The target is a ferrous iron transporter FeoA-like domain-containing protein from Oxalobacteraceae.

Target sequence: MSQPPSTFLKTAAISNLAQLRKGDSATVIGLADDEGSAATFMKNRLQELGFTPGERIHVHAEAFPCKDPMAIRVGNSIFALRRREAARIYIAQNDNESD

Starting nanobody (VHH), numbered sequentially along the chain: QVQLVESGGGLVRPGGSLRLSCAASGSISYINNMGWYRQAPGKQRELVARISSGGITEYADSVKGRFTISRDNAKNAVYLQMNSLKPEDTAVYYCNAWIESGFWGLYWGQGTQVTVSS

A model of the two together, with the target as the first chain:
Amino acid sequence: MSQPPSTFLKTAAISNLAQLRKGDSATVIGLADDEGSAATFMKNRLQELGFTPGERIHVHAEAFPCKDPMAIRVGNSIFALRRREAARIYIAQNDNESD
Amino acid sequence: QVQLVESGGGLVRPGGSLRLSCAASGSISYINNMGWYRQAPGKQRELVARISSGGITEYADSVKGRFTISRDNAKNAVYLQMNSLKPEDTAVYYCNAWIESGFWGLYWGQGTQVTVSS
Repeated sequence: MSQPPSTFLKTAAISNLAQLRKGDSATVIGLADDEGSAATFMKNRLQELGFTPGERIHVHAEAFPCKDPMAIRVGNSIFALRRREAARIYIAQNDNESD
Repeated sequence: QVQLVESGGGLVRPGGSLRLSCAASGSISYINNMGWYRQAPGKQRELVARISSGGITEYADSVKGRFTISRDNAKNAVYLQMNSLKPEDTAVYYCNAWIESGFWGLYWGQGTQVTVSS
């Protein structure tokens, strides 16, 4: 499991996107900083897809029965991620319940 | 690139049957779920049936006992046998699949019209 940024561990319940289910929403707070060329490639791709701090995301769909991969709405786009990839996206689900 | 192509739609009388087919083509590493969704005019798209790569199925309550989903992994194809059709089944039916082609994607076909009327 990738380590979350240390500054986020003290202020809120820090989760990653892989912990969400269809219908859940959250706000991106950061991306994992794992070592290695594959990890760097994935981080860059996730940033290019729009997974940047402050972005709202929504779990649009899940494959069944294992609920993996998952389809994530970010902005006006939907992207499919394996949960192991989604685990690299740190989120806050403090959510305003209003939506 | 990856394409899903549906076939088998048409006009049928109530109580009739249709068989929908959908084949995936292109540069495919792996296909997870395949399935069928439908959308009637003025309604949201809804799941009809889906099937995992291991053959586990899920059906909407409205079609249980009347529709049967199956897949042929060697042909990258999914099928929907629709029996005892009702006017309420009238909709555009969309094939859907979770496909890995370098990266994962959720792909949709163009849709095929199913019309059930006297």

Every structure and outcome here is a computed view of the interface, not a lab measurement.

The first variant makes the change N33Y in the binder's CDR1, and the predicted consequence for complex formation is a loss. Asn33 rests against the target's Ala63 and Phe64 and hydrogen-bonds to the Phe64 backbone. With tyrosine, the model cannot place the binder reliably, perhaps because the ring is too bulky to fit there. The starting design remains the incumbent, the best so far.

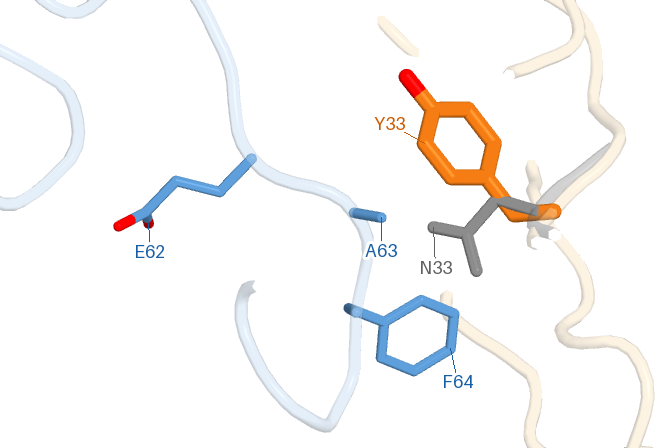
N33Y laid onto the earlier design's pose near target Glu62, Ala63 and Phe64, with the old side chain gray, the new one orange and target residues blue. Each close-up shows one of several predicted models, with close polar atoms joined by dashes; a bond that most other predictions lack is treated as absent in the text.

Given L106Y in CDR3, predicted binding rises sharply. Leu106 only grazes the target's Ala80, whereas tyrosine lies against His60, Ala61 and Ala71 on the target's strands. The ring probably covers surface that leucine leaves bare. Binder Asn32 loses its packing with target Pro69, as does binder Ile56 with target Pro65, but this variant still becomes the incumbent.

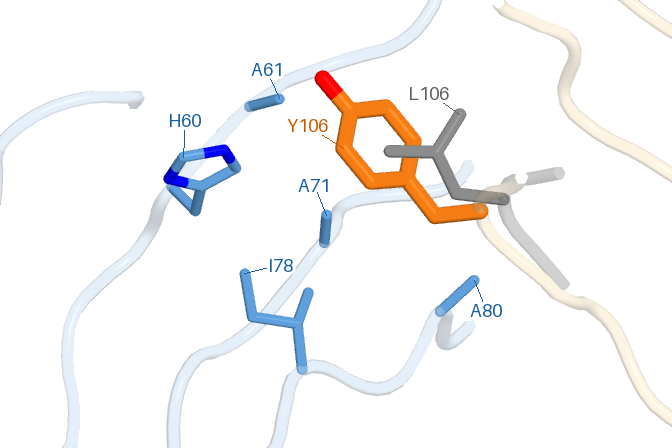
L106Y with target His60, Ala61, Ala71, Ile78 and Ala80.

In this model, W98F in CDR3 appears to leave the binder far worse at binding. Trp98 spans the target's Ala61, Glu62, Ala63, Pro69, Met70, Ala71 and Ala80. Phenylalanine reaches the same residues, but the pose shifts, which suggests that the smaller ring cannot fill this broad patch unless the binder moves. Trp98 stays.

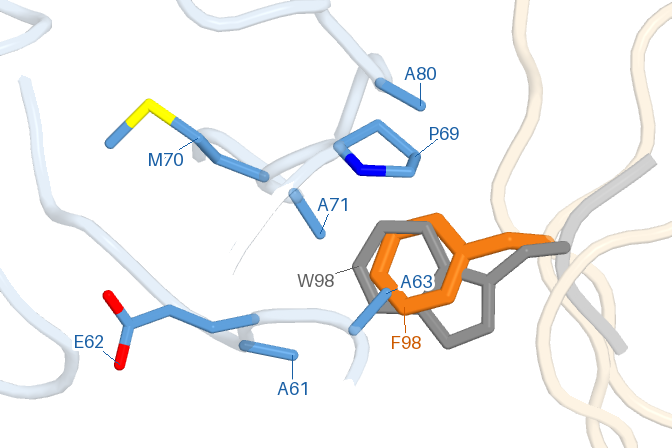
W98F among target Ala61 to Ala63, Pro69 to Ala71, and Ala80.

Were the binder to take on G105L in CDR3, the expected result would be a loss of binding. Like glycine, leucine only brushes the target's Ala80. Nearby, binder Tyr106 picks up target Ile78, while binder Phe103 loses target Phe41. Glycine may permit a loop shape that leucine disturbs, and it is kept.

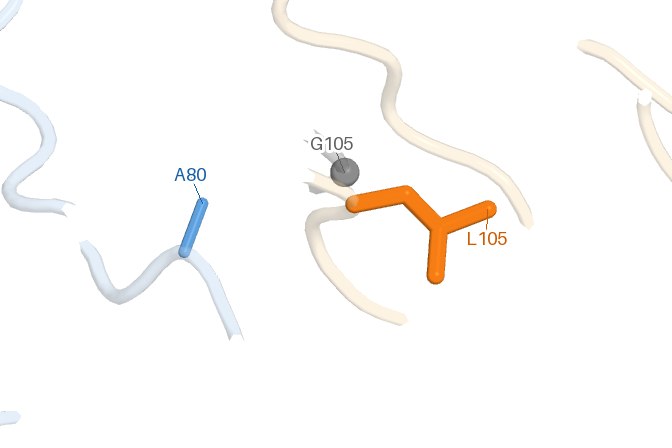
G105L beside target Ala80.

Relative to the incumbent, R50Y in CDR2 greatly weakens the predicted association. Arg50 hydrogen-bonds to the backbone of the target's Glu62 and leans on its Phe64. The tyrosine variant has no dependable pose. A rigid ring probably cannot do both jobs of a long, flexible arginine.

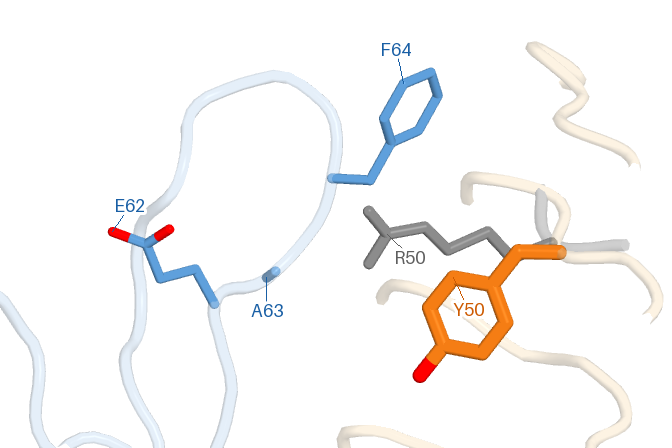
R50Y with target Glu62, Ala63 and Phe64.

For F103P in CDR3, the computed consequence is a large loss in binding. Phe103 sits against Phe41 and Arg45 in a helical part of the target, while proline manages only a faint touch on Arg45. Losing the aromatic surface is a likely cause, and proline's constrained backbone may add to the cost.

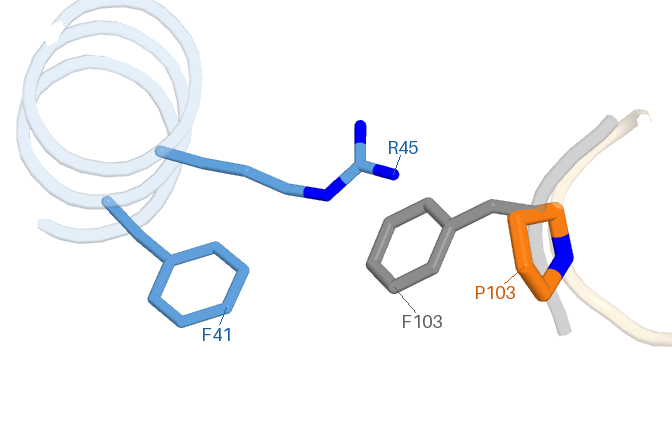
F103P next to target Phe41 and Arg45.

With Y106E, predicted binding drops steeply. Tyrosine's contacts with target His60, Ala61 and Ala71 give way to a complex that the model cannot settle. Glutamate would bring a charge to a largely nonpolar patch, with no ring to cover it, so the mismatch is plausibly one of both chemistry and shape.

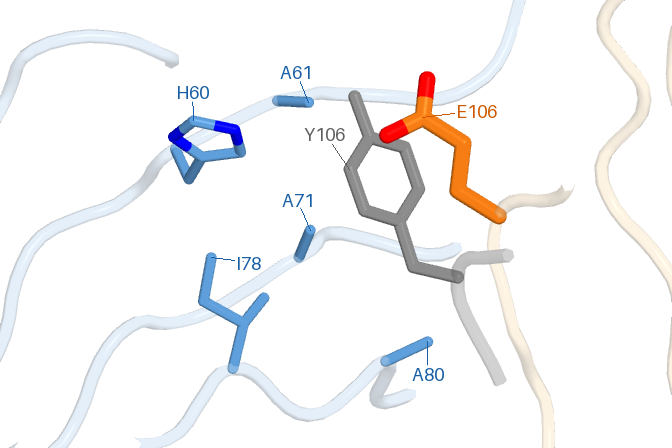
Y106E near target His60, Ala61, Ala71, Ile78 and Ala80.

Y106F appears to leave the modelled binder worse at engaging the target. Phenylalanine meets target His60, Ala61 and Ala71 just as tyrosine does. The side chains differ only by a hydroxyl, so that group seems to help, though the contacts do not show how. Tyr106 stays.

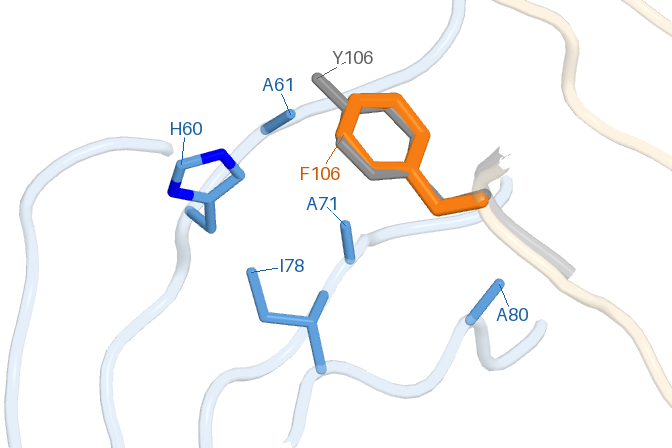
Y106F alongside target His60, Ala61, Ala71, Ile78 and Ala80.

If the binder took on R50I, it would be expected to bind less well. Isoleucine preserves the contact with target Phe64, but its hydrocarbon side chain cannot make arginine's hydrogen bond to the target's Glu62 backbone. Nonpolar contact thus seems to be only part of what Arg50 provides.

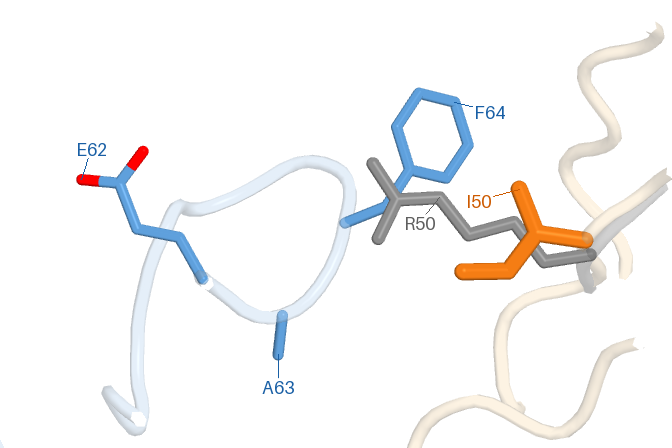
R50I beside target Glu62, Ala63 and Phe64.

Compared with the incumbent, N33E leaves the predicted association about the same. Glutamate still touches target Phe64 and hydrogen-bonds to its backbone, though it no longer packs against Ala63. Binder Arg50 also loses its bond to target Glu62. A longer polar side chain seems tolerable here, but with no gain the incumbent keeps Asn33.

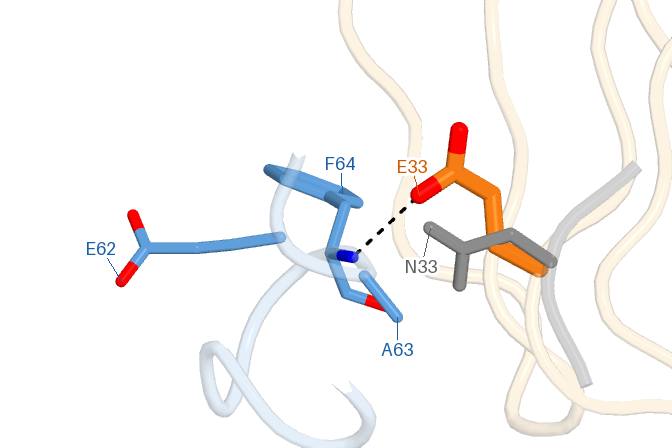
N33E with target Glu62, Ala63 and Phe64.

The change N33L brings a large predicted loss in complex formation. Leucine is close to asparagine in size, but its side chain cannot hydrogen-bond to the target's Phe64 backbone, and no trustworthy pose emerges. That suggests polarity matters at this position, apart from any effect of bulk.

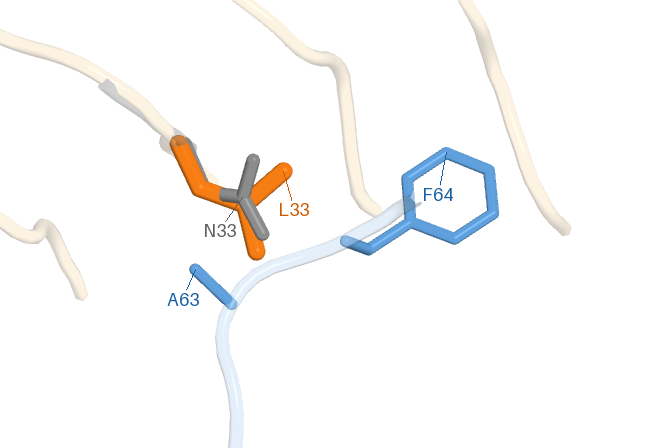
N33L laid onto the earlier design's pose, with target Ala63 and Phe64.

Given N32T in CDR1, computed binding drops. In the incumbent, Asn32 only skims the target's Ala63, Phe64, Asp68, Pro69 and Arg82, while threonine makes firmer contact with Pro69. The contacts do not explain the loss, and they show that closer packing at one spot need not improve a design.

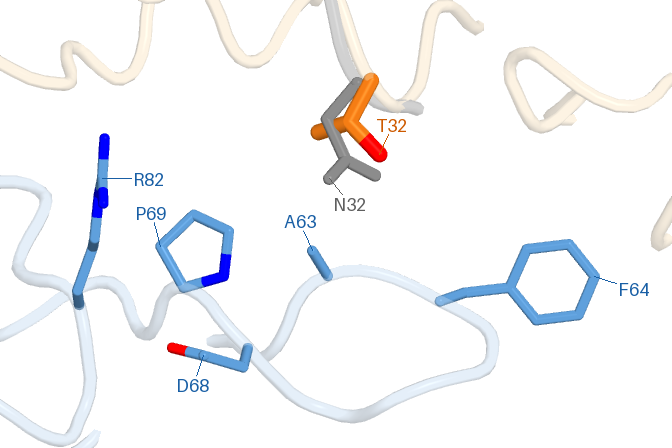
N32T among target Ala63, Phe64, Asp68, Pro69 and Arg82.

In the model, Y106W makes the binder much worse at binding. Where tyrosine fits against target His60, Ala61 and Ala71, tryptophan leaves the binder's placement uncertain. Its double ring may be too large for the site, so being aromatic is apparently not enough.

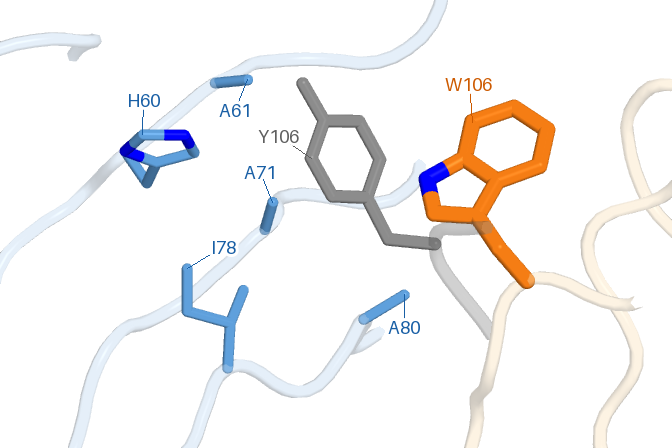
Y106W with target His60, Ala61, Ala71, Ile78 and Ala80.

When the binder takes on N33T, the result is a predicted improvement in binding. Threonine keeps the hydrogen bond to the target's Phe64 backbone while giving up asparagine's packing against Ala63 and Phe64. The bond therefore looks like the important feature, and a short, branched side chain may present its polar group with less crowding. This variant, carrying Thr33 and Tyr106, becomes the incumbent.

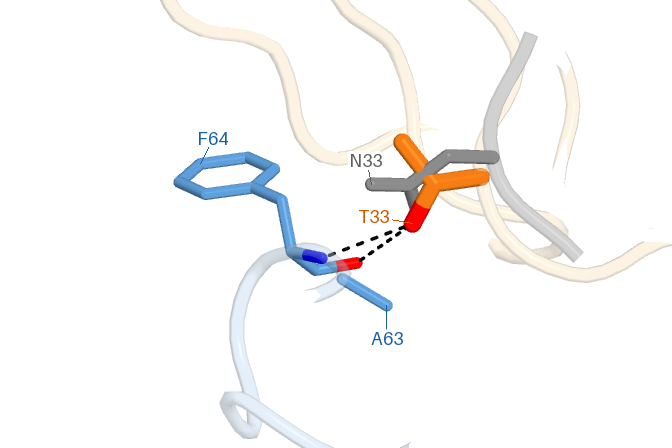
N33T next to target Ala63 and Phe64.

Against the new incumbent, T33I severely weakens the modelled association. Isoleucine branches as threonine does, but it is larger and lacks the hydroxyl that can bond to the target's Phe64 backbone. The model finds no convincing arrangement. As with leucine here, the missing polar group is the likely reason.

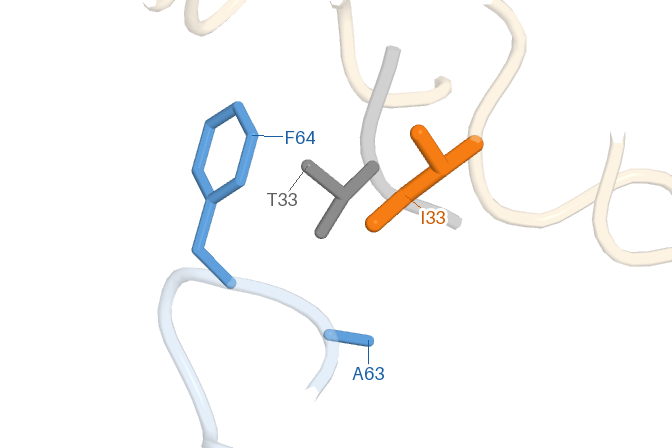
T33I beside target Ala63 and Phe64.

For S52N in CDR2, the predicted effect on complex formation is a heavy loss. Ser52 lies just within reach of the target's Phe64 and Pro65, and asparagine presses more closely on Pro65. Crowding is possible, but the contacts alone do not account for so large an effect. Ser52 stays.

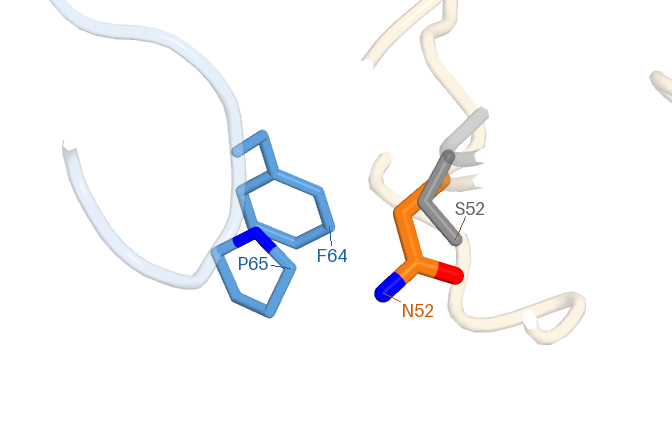
S52N with target Phe64 and Pro65.

With W104Y in CDR3, predicted binding rises. Tyrosine keeps tryptophan's contacts with target Pro69, Ala80 and Arg82. Binder Glu100 also regains the salt bridge to target Arg82 that it had in the starting design, and binder Tyr106 reaches target Ile78. The smaller ring may let its neighbors settle closer to the target. This variant becomes the incumbent.

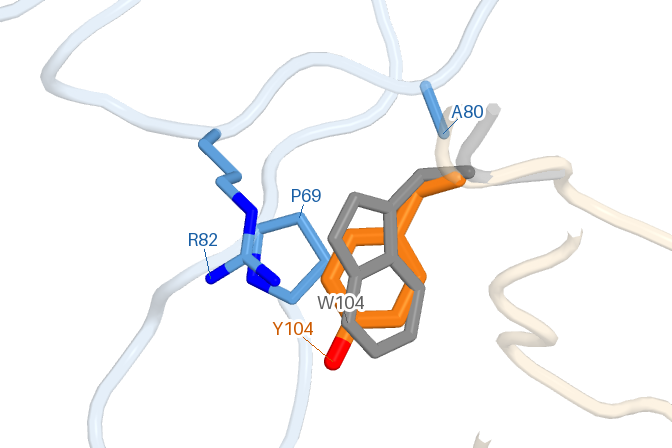
W104Y near target Pro69, Ala80 and Arg82.

The best design overall combines N33T, W104Y and L106Y. It is predicted to bind far better than the starting nanobody, and its interface is modelled with confidence.

Final sequence: QVQLVESGGGLVRPGGSLRLSCAASGSISYINTMGWYRQAPGKQRELVARISSGGITEYADSVKGRFTISRDNAKNAVYLQMNSLKPEDTAVYYCNAWIESGFYGYYWGQGTQVTVSS

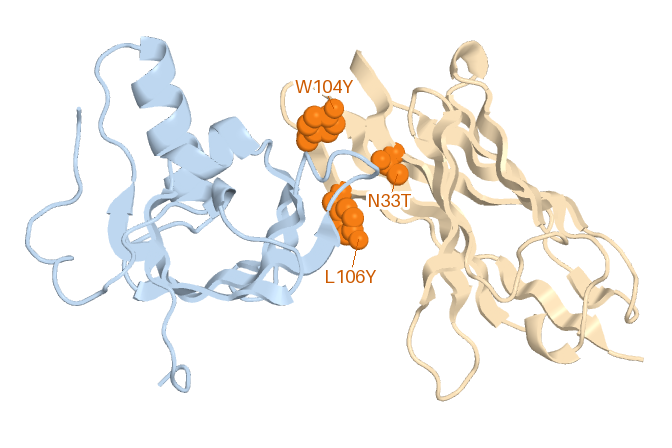
The whole final complex, with the target pale blue, the binder pale orange and the side chains that differ from the start as orange spheres.

For this target, the predictions favor a CDR3 with aromatic side chains, each sized to its own patch. Binder position 98 prefers tryptophan for the broad surface around target Ala61 and Pro69 to Ala71. Phenylalanine at 103 covers the target's helical Phe41, Met42 and Arg45. Tyrosine suits 104, against target Pro69, Ala80 and Arg82, and also 106, against target His60, Ala61, Ala71 and Ile78. Binder Glu100 complements these rings by pairing with the charge of target Arg82.

Around the target's Glu62 and Phe64, the predictions favor side chains that hydrogen-bond to the backbone: arginine at binder position 50, and a compact polar residue at 33, where threonine is the best of those tried. The binder's Arg50, Ile56 and Glu58 also nestle against target Phe64.

The predictions argue against purely nonpolar or aromatic residues at binder position 33, tyrosine or isoleucine at 50, a smaller ring at 98, proline at 103, and glutamate or tryptophan at 106, where even phenylalanine falls short. They also favor keeping the binder's Asn32, Ser52 and Gly105. These make little contact with the target, yet the replacement tried at each lowers predicted binding.